The binder covers a surface of strands and a neighbouring helix, rich in acidic side chains, on a type II toxin-antitoxin system HicB family antitoxin from a Burkholderiales bacterium. All structures and binding outcomes here are computed predictions, not measurements.

Target: MERFEYAVKLATAEEGGFVVTCRDLPQLVTQGEDEADALKEAVDAMDEVFAAYMLQGMTFPAPTKAKRGERLVAPPAETVAKAALYVAMREAGITKVQLAKKLGVDEKEVRRLLDPHYGSKLPRIAQAIDALGHRLVIGLETA

Starting binder, a nanobody: DVQLQASGGGSVQAGGSLRLSCVASQNLSIFILMGWYRQVPGSQRERVALIRGERTKYAGSVEGRFTISRDNAKNSIYLQMNNLKPEDSAVYYCRALGPGRYWGQGTQVTVSS

Predicted complex (target, then binder):
Amino acid sequence: MERFEYAVKLATAEEGGFVVTCRDLPQLVTQGEDEADALKEAVDAMDEVFAAYMLQGMTFPAPTKAKRGERLVAPPAETVAKAALYVAMREAGITKVQLAKKLGVDEKEVRRLLDPHYGSKLPRIAQAIDALGHRLVIGLETA
Amino acid sequence: DVQLQASGGGSVQAGGSLRLSCVASQNLSIFILMGWYRQVPGSQRERVALIRGERTKYAGSVEGRFTISRDNAKNSIYLQMNNLKPEDSAVYYCRALGPGRYWGQGTQVTVSS
Repeated sequence: MERFEYAVKLATAEEGGFVVTCRDLPQLVTQGEDEADALKEAVDAMDEVFAAYMLQGMTFPAPTKAKRGERLVAPPAETVAKAALYVAMREAGITKVQLAKKLGVDEKEVRRLLDPHYGSKLPRIAQAIDALGHRLVIGLETA
Repeated sequence: DVQLQASGGGSVQAGGSLRLSCVASQNLSIFILMGWYRQVPGSQRERVALIRGERTKYAGSVEGRFTISRDNAKNSIYLQMNNLKPEDSAVYYCRALGPGRYWGQGTQVTVSS
């Protein structure tokens, strides 16, 4: 089961608040006024990093286990779903044109499903994942 | 080493505008958190505006008056400061946070009544 959560480190900043970094996603750097704000900023920063990985054709690294004092963070659920589709396409070795043919839609519809800046409905993303021989699973875990 | 050069400070009357620029000596990832800070002598530095990718955040005291922007082709960030007030007078610094931490040299902004 693929997970789209990464451990982040919160370090106190000299000017107050916290700087947030992620060893698995070196591009992720942000900060907040307190821990709650810093974690909220981390979610937003991770959303942007995921967007860049998908737009640039990068491979998502395997998440490493959280070390003492680190926090697990994921981007918003829609971004996780699009990342799952992105990974499924890469594993299948299929192009956007080929996926569009499988779905019976225009290639631009597939581009929208993979566009992290377009809003997409979860059933549409799940349908595309199903067409690639994967199944989107949504779980509930205690925090 | 990455160098940050801030410019565009100066003196203006209250209600005026200034545009600060900060140029990096080399390309920085658009995911690096960059921003503007200011400091009045005897006080700690205050975060004024932050930018990461397309997302921006402002201190409450400047929201609606200041705009941060980034031009990745020029390795630069900017701070457009409108409707300036005497309390905006400070030395303004730019900063980049990434694998390394970088501060720019300060540029003085003085707003007279």

Residues are numbered sequentially along each chain, without an antibody numbering scheme. Every change is to the binder, and each variant is compared with the working design, the best so far.

## Tryptophan at 54

Could p.Glu54Trp boost binding? No, predicted binding stays level, and the working design stands. Neither side chain at this CDR2 position touches the target steadily, although the binder's Arg52 gains packing against target Glu48.

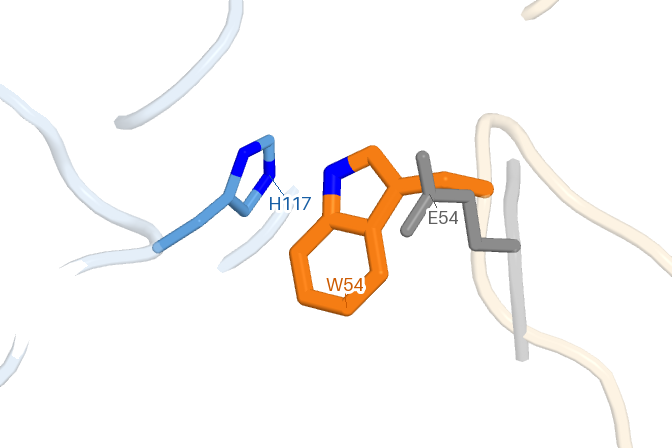
Close-up of p.Glu54Trp with target His117, showing the old side chain in gray, the new in orange and the target in blue. These views use one predicted model apiece and draw its polar contacts as dashes; some don't hold up in repeat predictions, and the text doesn't count them.

## Tyrosine at 29

Would you expect p.Ser29Tyr to loosen the hold? No, the modelled hold is about the same, and the change is dropped. In CDR1, serine only grazes target Gln27, and the larger tyrosine finds no lasting partner.

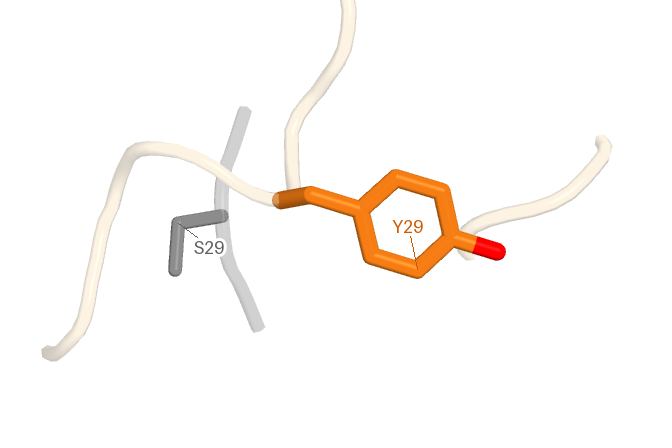
Close-up of p.Ser29Tyr, with the old binder laid onto the new pose.

## Isoleucine at 28

How does p.Leu28Ile compare with the working design? It is predicted to roughly match it and is not kept. Neither of these similar hydrophobic residues gives this CDR1 position a steady target contact.

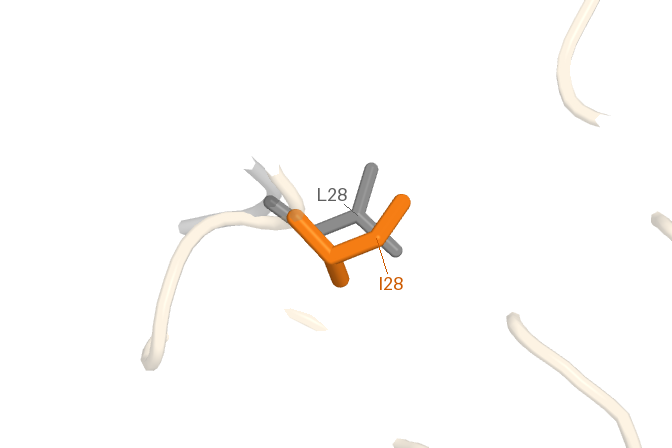
Close-up of p.Leu28Ile, with no target residue near enough to draw.

## Arginine at 57

Would p.Lys57Arg compromise the hold? No, it is predicted to tighten it, and joins the working design. This CDR2 residue keeps its salt bridges to target Asp37 and Glu41 and now also packs against Glu41. Arginine's broad, flat charged group may suit the acidic pair better. The binder's framework Arg47 also gains contacts with target Glu15 and Gly16.

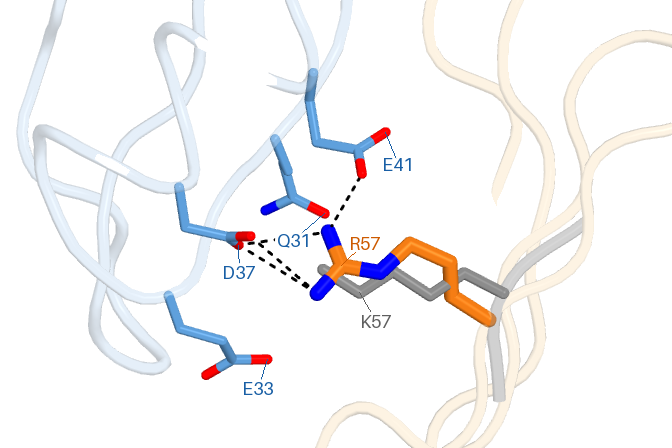
Close-up of p.Lys57Arg with target Gln31, Glu33, Asp37 and Glu41.

## Tryptophan at 54 with Arg57

With Arg57 present, would p.Glu54Trp tighten or loosen the grip? It is predicted to loosen it greatly and is set aside. Glutamate here has no steady contact to lose, and the variant cannot be placed reliably on the target, so contacts do not explain the drop.

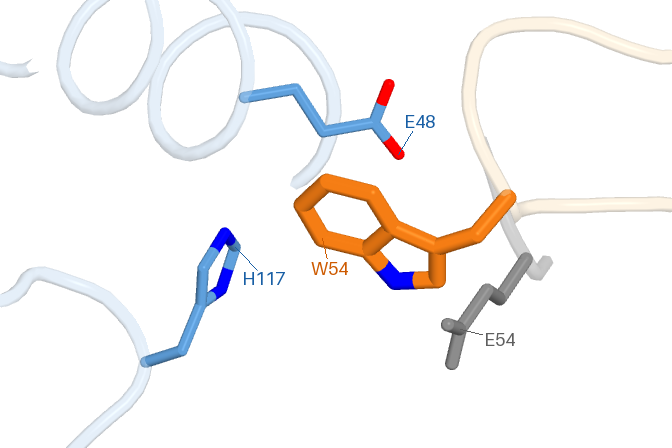
Close-up of p.Glu54Trp with target Glu48 and His117.

## Leucine at 98

Could p.Gly98Leu weaken the interaction? Yes, it is expected to, so glycine stays. Glycine in CDR3 brushes target Val29, while leucine makes no steady contact. The binder's Arg52 loses salt bridges to target Glu41 and Glu48, suggesting that the added bulk shifts how the binder sits.

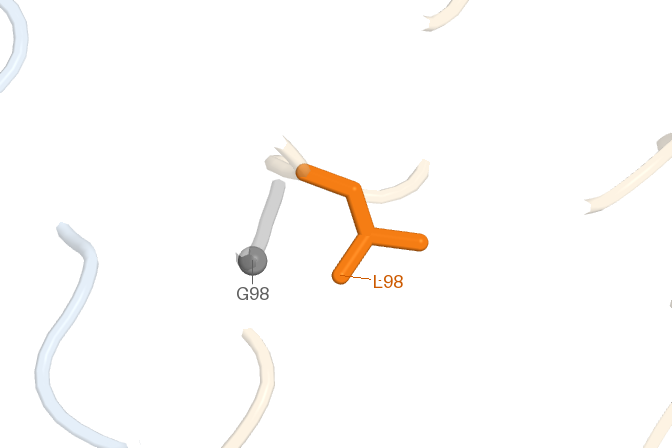
Close-up of p.Gly98Leu, with the old binder laid onto the new pose.

## Leucine at 53

Could p.Gly53Leu boost binding? No, computed binding stays level, and the change is not adopted. Glycine in CDR2 has no steady contact, and leucine just reaches target Glu48. Gains and losses elsewhere may cancel: the binder's Arg55, for example, trades a salt bridge with target Glu41 for one with Asp47.

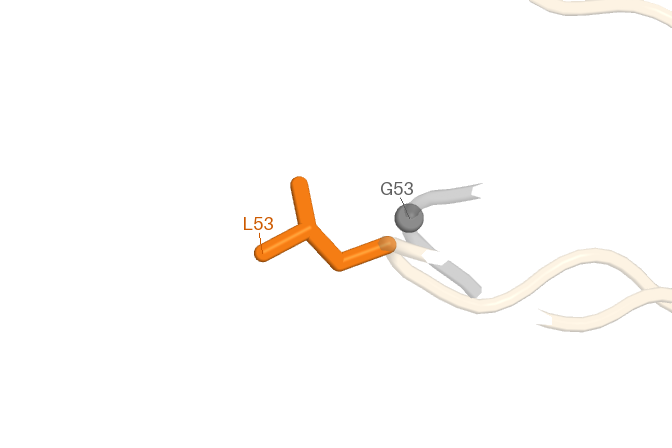
Close-up of p.Gly53Leu, with the old binder laid onto the new pose.

## Asparagine at 32

Would you expect p.Ile32Asn to loosen the hold? No, the predicted hold tightens, and asparagine is carried forward. Neither residue at this CDR1 position contacts the target steadily, so contacts leave the gain unexplained.

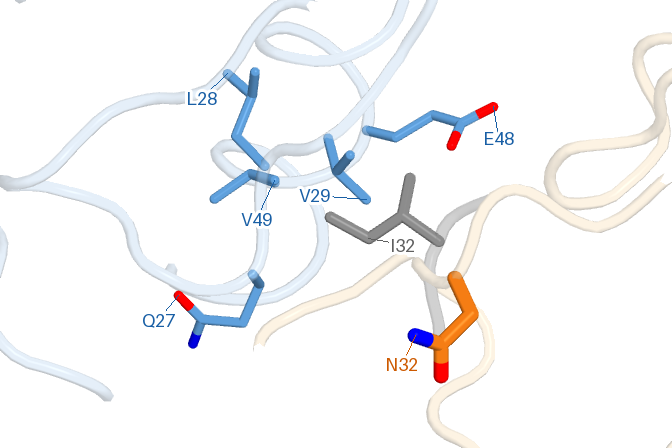
Close-up of p.Ile32Asn with target Gln27, Leu28, Val29, Glu48 and Val49.

## Positions 53, 54 and 101

How do p.Gly53Leu, p.Glu54Trp and p.Arg101Met together compare with the working design? They are predicted to outperform it by far, and all three are kept.

Positions 53 and 54 previously lack steady contacts. Now both hydrogen-bond to target Glu48 through their backbones and pack against it, and the broad tryptophan ring also lies against target Ala51, Ala52 and His117. In CDR3, Arg101 grazes target Val19 and Thr21, and methionine only Val19. The binder's Phe31 loses its packing, while its Asn32 and Leu33 settle against the target.

Leu53 and Trp54 may work as a pair, since neither helps alone in earlier backgrounds, but no single change can be credited.

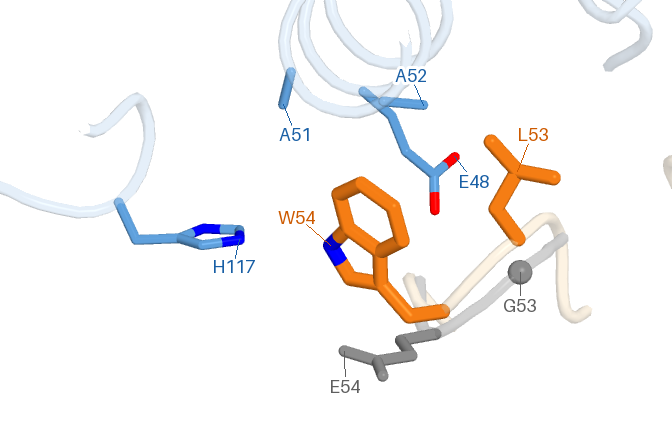
Close-up of p.Glu54Trp and p.Gly53Leu with target Glu48, Ala51, Ala52 and His117, the old binder laid onto the new pose.

## Tyrosine at 55

Would p.Arg55Tyr compromise the hold? Yes, severely in the prediction, so arginine stays. In CDR2 it forms salt bridges with target Asp44 and Asp47 and hydrogen-bonds to the Asp44 backbone. Tyrosine hydrogen-bonds to Asp47 and keeps the contacts with Glu48, but has no positive charge to offer this acidic helix, which probably explains the loss.

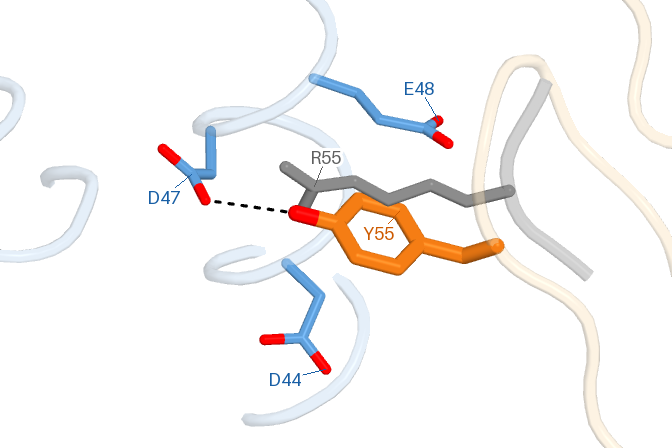
Close-up of p.Arg55Tyr with target Asp44, Asp47 and Glu48.

## Positions 52, 53 and 95

Would p.Arg52Phe, p.Leu53Ile and p.Arg95Lys together tighten or loosen the grip? They are predicted to loosen it greatly, and none is kept. In the working design, Arg52 in CDR2 forms salt bridges with target Glu41, Asp44 and Glu48 and hydrogen-bonds to Thr30. The binder's Leu53 rests on target Glu48, and its Arg95 in CDR3 pairs with target Glu15. The variant has no reliable pose. Placing uncharged phenylalanine among acids is a plausible cause, but the changes are not tested separately.

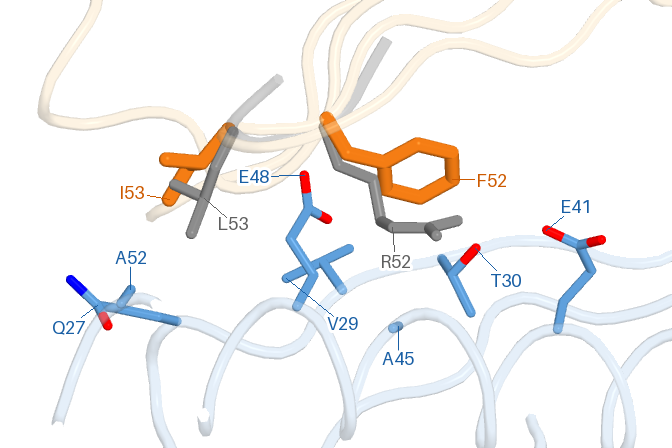
Close-up of p.Arg52Phe and p.Leu53Ile with target Gln27, Val29, Thr30, Glu41, Ala45, Glu48 and Ala52, the variant laid onto the earlier pose.

## Histidine at 54

Could p.Trp54His weaken the interaction? Yes, modelled binding weakens, and tryptophan remains. Histidine only skims target Glu48 and gives up the packing on Ala51, Ala52 and His117. Both this position and the binder's Leu53 lose their backbone hydrogen bonds to Glu48. In this background, the larger ring seems needed to span the patch.

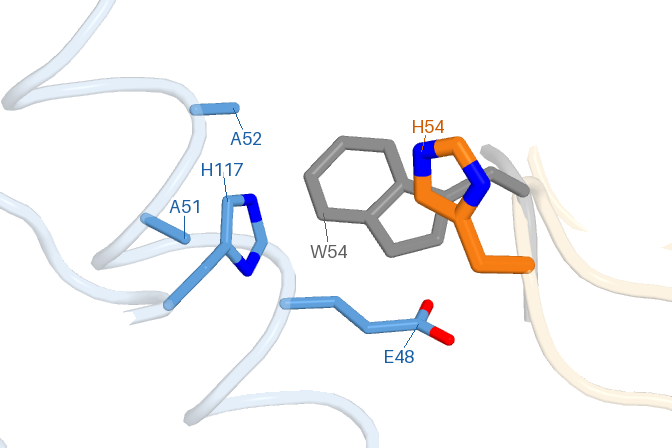
Close-up of p.Trp54His with target Glu48, Ala51, Ala52 and His117.

## Leucine at 55

Could p.Arg55Leu boost binding? No, predicted binding falls sharply, and the working design stands. Leucine packs against target Asp44 and Glu48 and retains the backbone hydrogen bond to Glu48, but the salt bridges to Asp44 and Asp47 vanish. Packing seems a poor substitute for charge here.

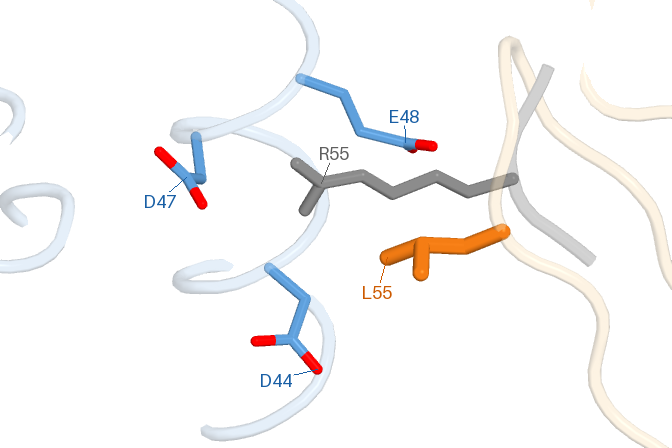
Close-up of p.Arg55Leu with target Asp44, Asp47 and Glu48.

## Isoleucine at 55

Would you expect p.Arg55Ile to loosen the hold? Yes, the computed hold is far looser, so arginine is retained. Isoleucine touches the same target residues as leucine and likewise forms no salt bridges. With tyrosine, leucine or isoleucine here, the binder's Asn32 and Leu33 also lose packing on target Val29, suggesting that Arg55 helps position the wider interface.

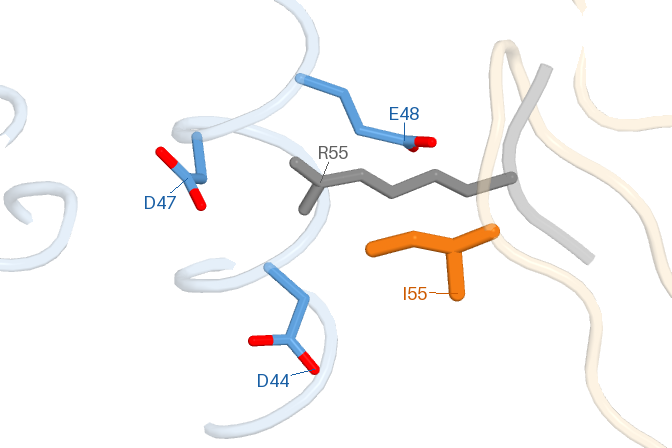
Close-up of p.Arg55Ile with target Asp44, Asp47 and Glu48.

## Glycine at 32

How does p.Asn32Gly compare with the working design? It is predicted to outperform it and is kept. Asparagine by now packs against target Gln27 and Val29, glycine only brushes them, and the binder's Leu97 loses its packing on Val29. Contacts do not explain the gain, though the progression from isoleucine to asparagine to glycine suggests that CDR1 benefits from less bulk here.

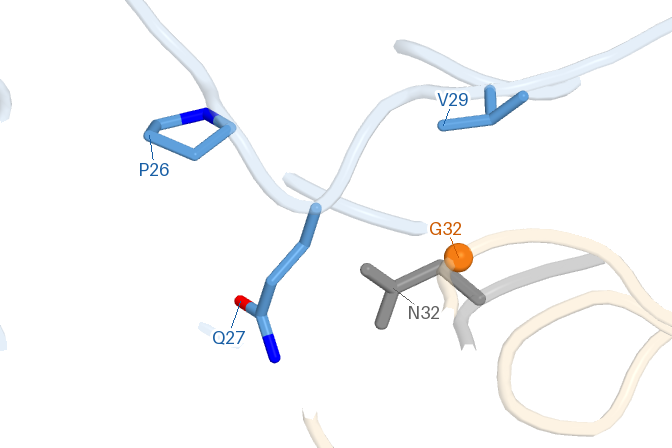
Close-up of p.Asn32Gly with target Pro26, Gln27 and Val29.

## The resulting design

The best design carries p.Ile32Gly, p.Gly53Leu, p.Glu54Trp, p.Lys57Arg and p.Arg101Met. It is predicted to bind far better than the starting nanobody, with a confidently modelled interface.

Its sequence: DVQLQASGGGSVQAGGSLRLSCVASQNLSIFGLMGWYRQVPGSQRERVALIRLWRTRYAGSVEGRFTISRDNAKNSIYLQMNNLKPEDSAVYYCRALGPGMYWGQGTQVTVSS

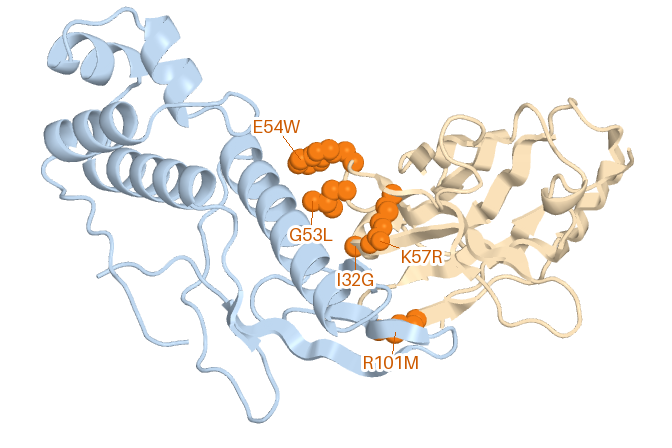
The whole final complex, with the target pale blue, the binder pale orange and side chains that differ from the start as orange spheres.

## What the target wants

The predictions favor arginines at binder positions 52, 55 and 57, facing the target's acidic helix from Asp37 to Glu48. The evidence is most direct at 55 and 57. Alongside them, they favor Leu53 with Trp54, bonded through the backbone to target Glu48 and packed against the helix and His117.

On the strand side, the modelled interface uses the binder's Leu33 and Leu97 for hydrophobic packing, Tyr37 for a hydrogen bond to target Gln31, and Gln44, Arg47 and Arg95 for polar contacts with target Glu15.

The predictions favor glycine at binder positions 32 and 98. They argue against uncharged residues at 55, probably also at 52, and against shrinking Trp54 to histidine once it is seated. The changes tried at 28 and 29 bring no predicted benefit.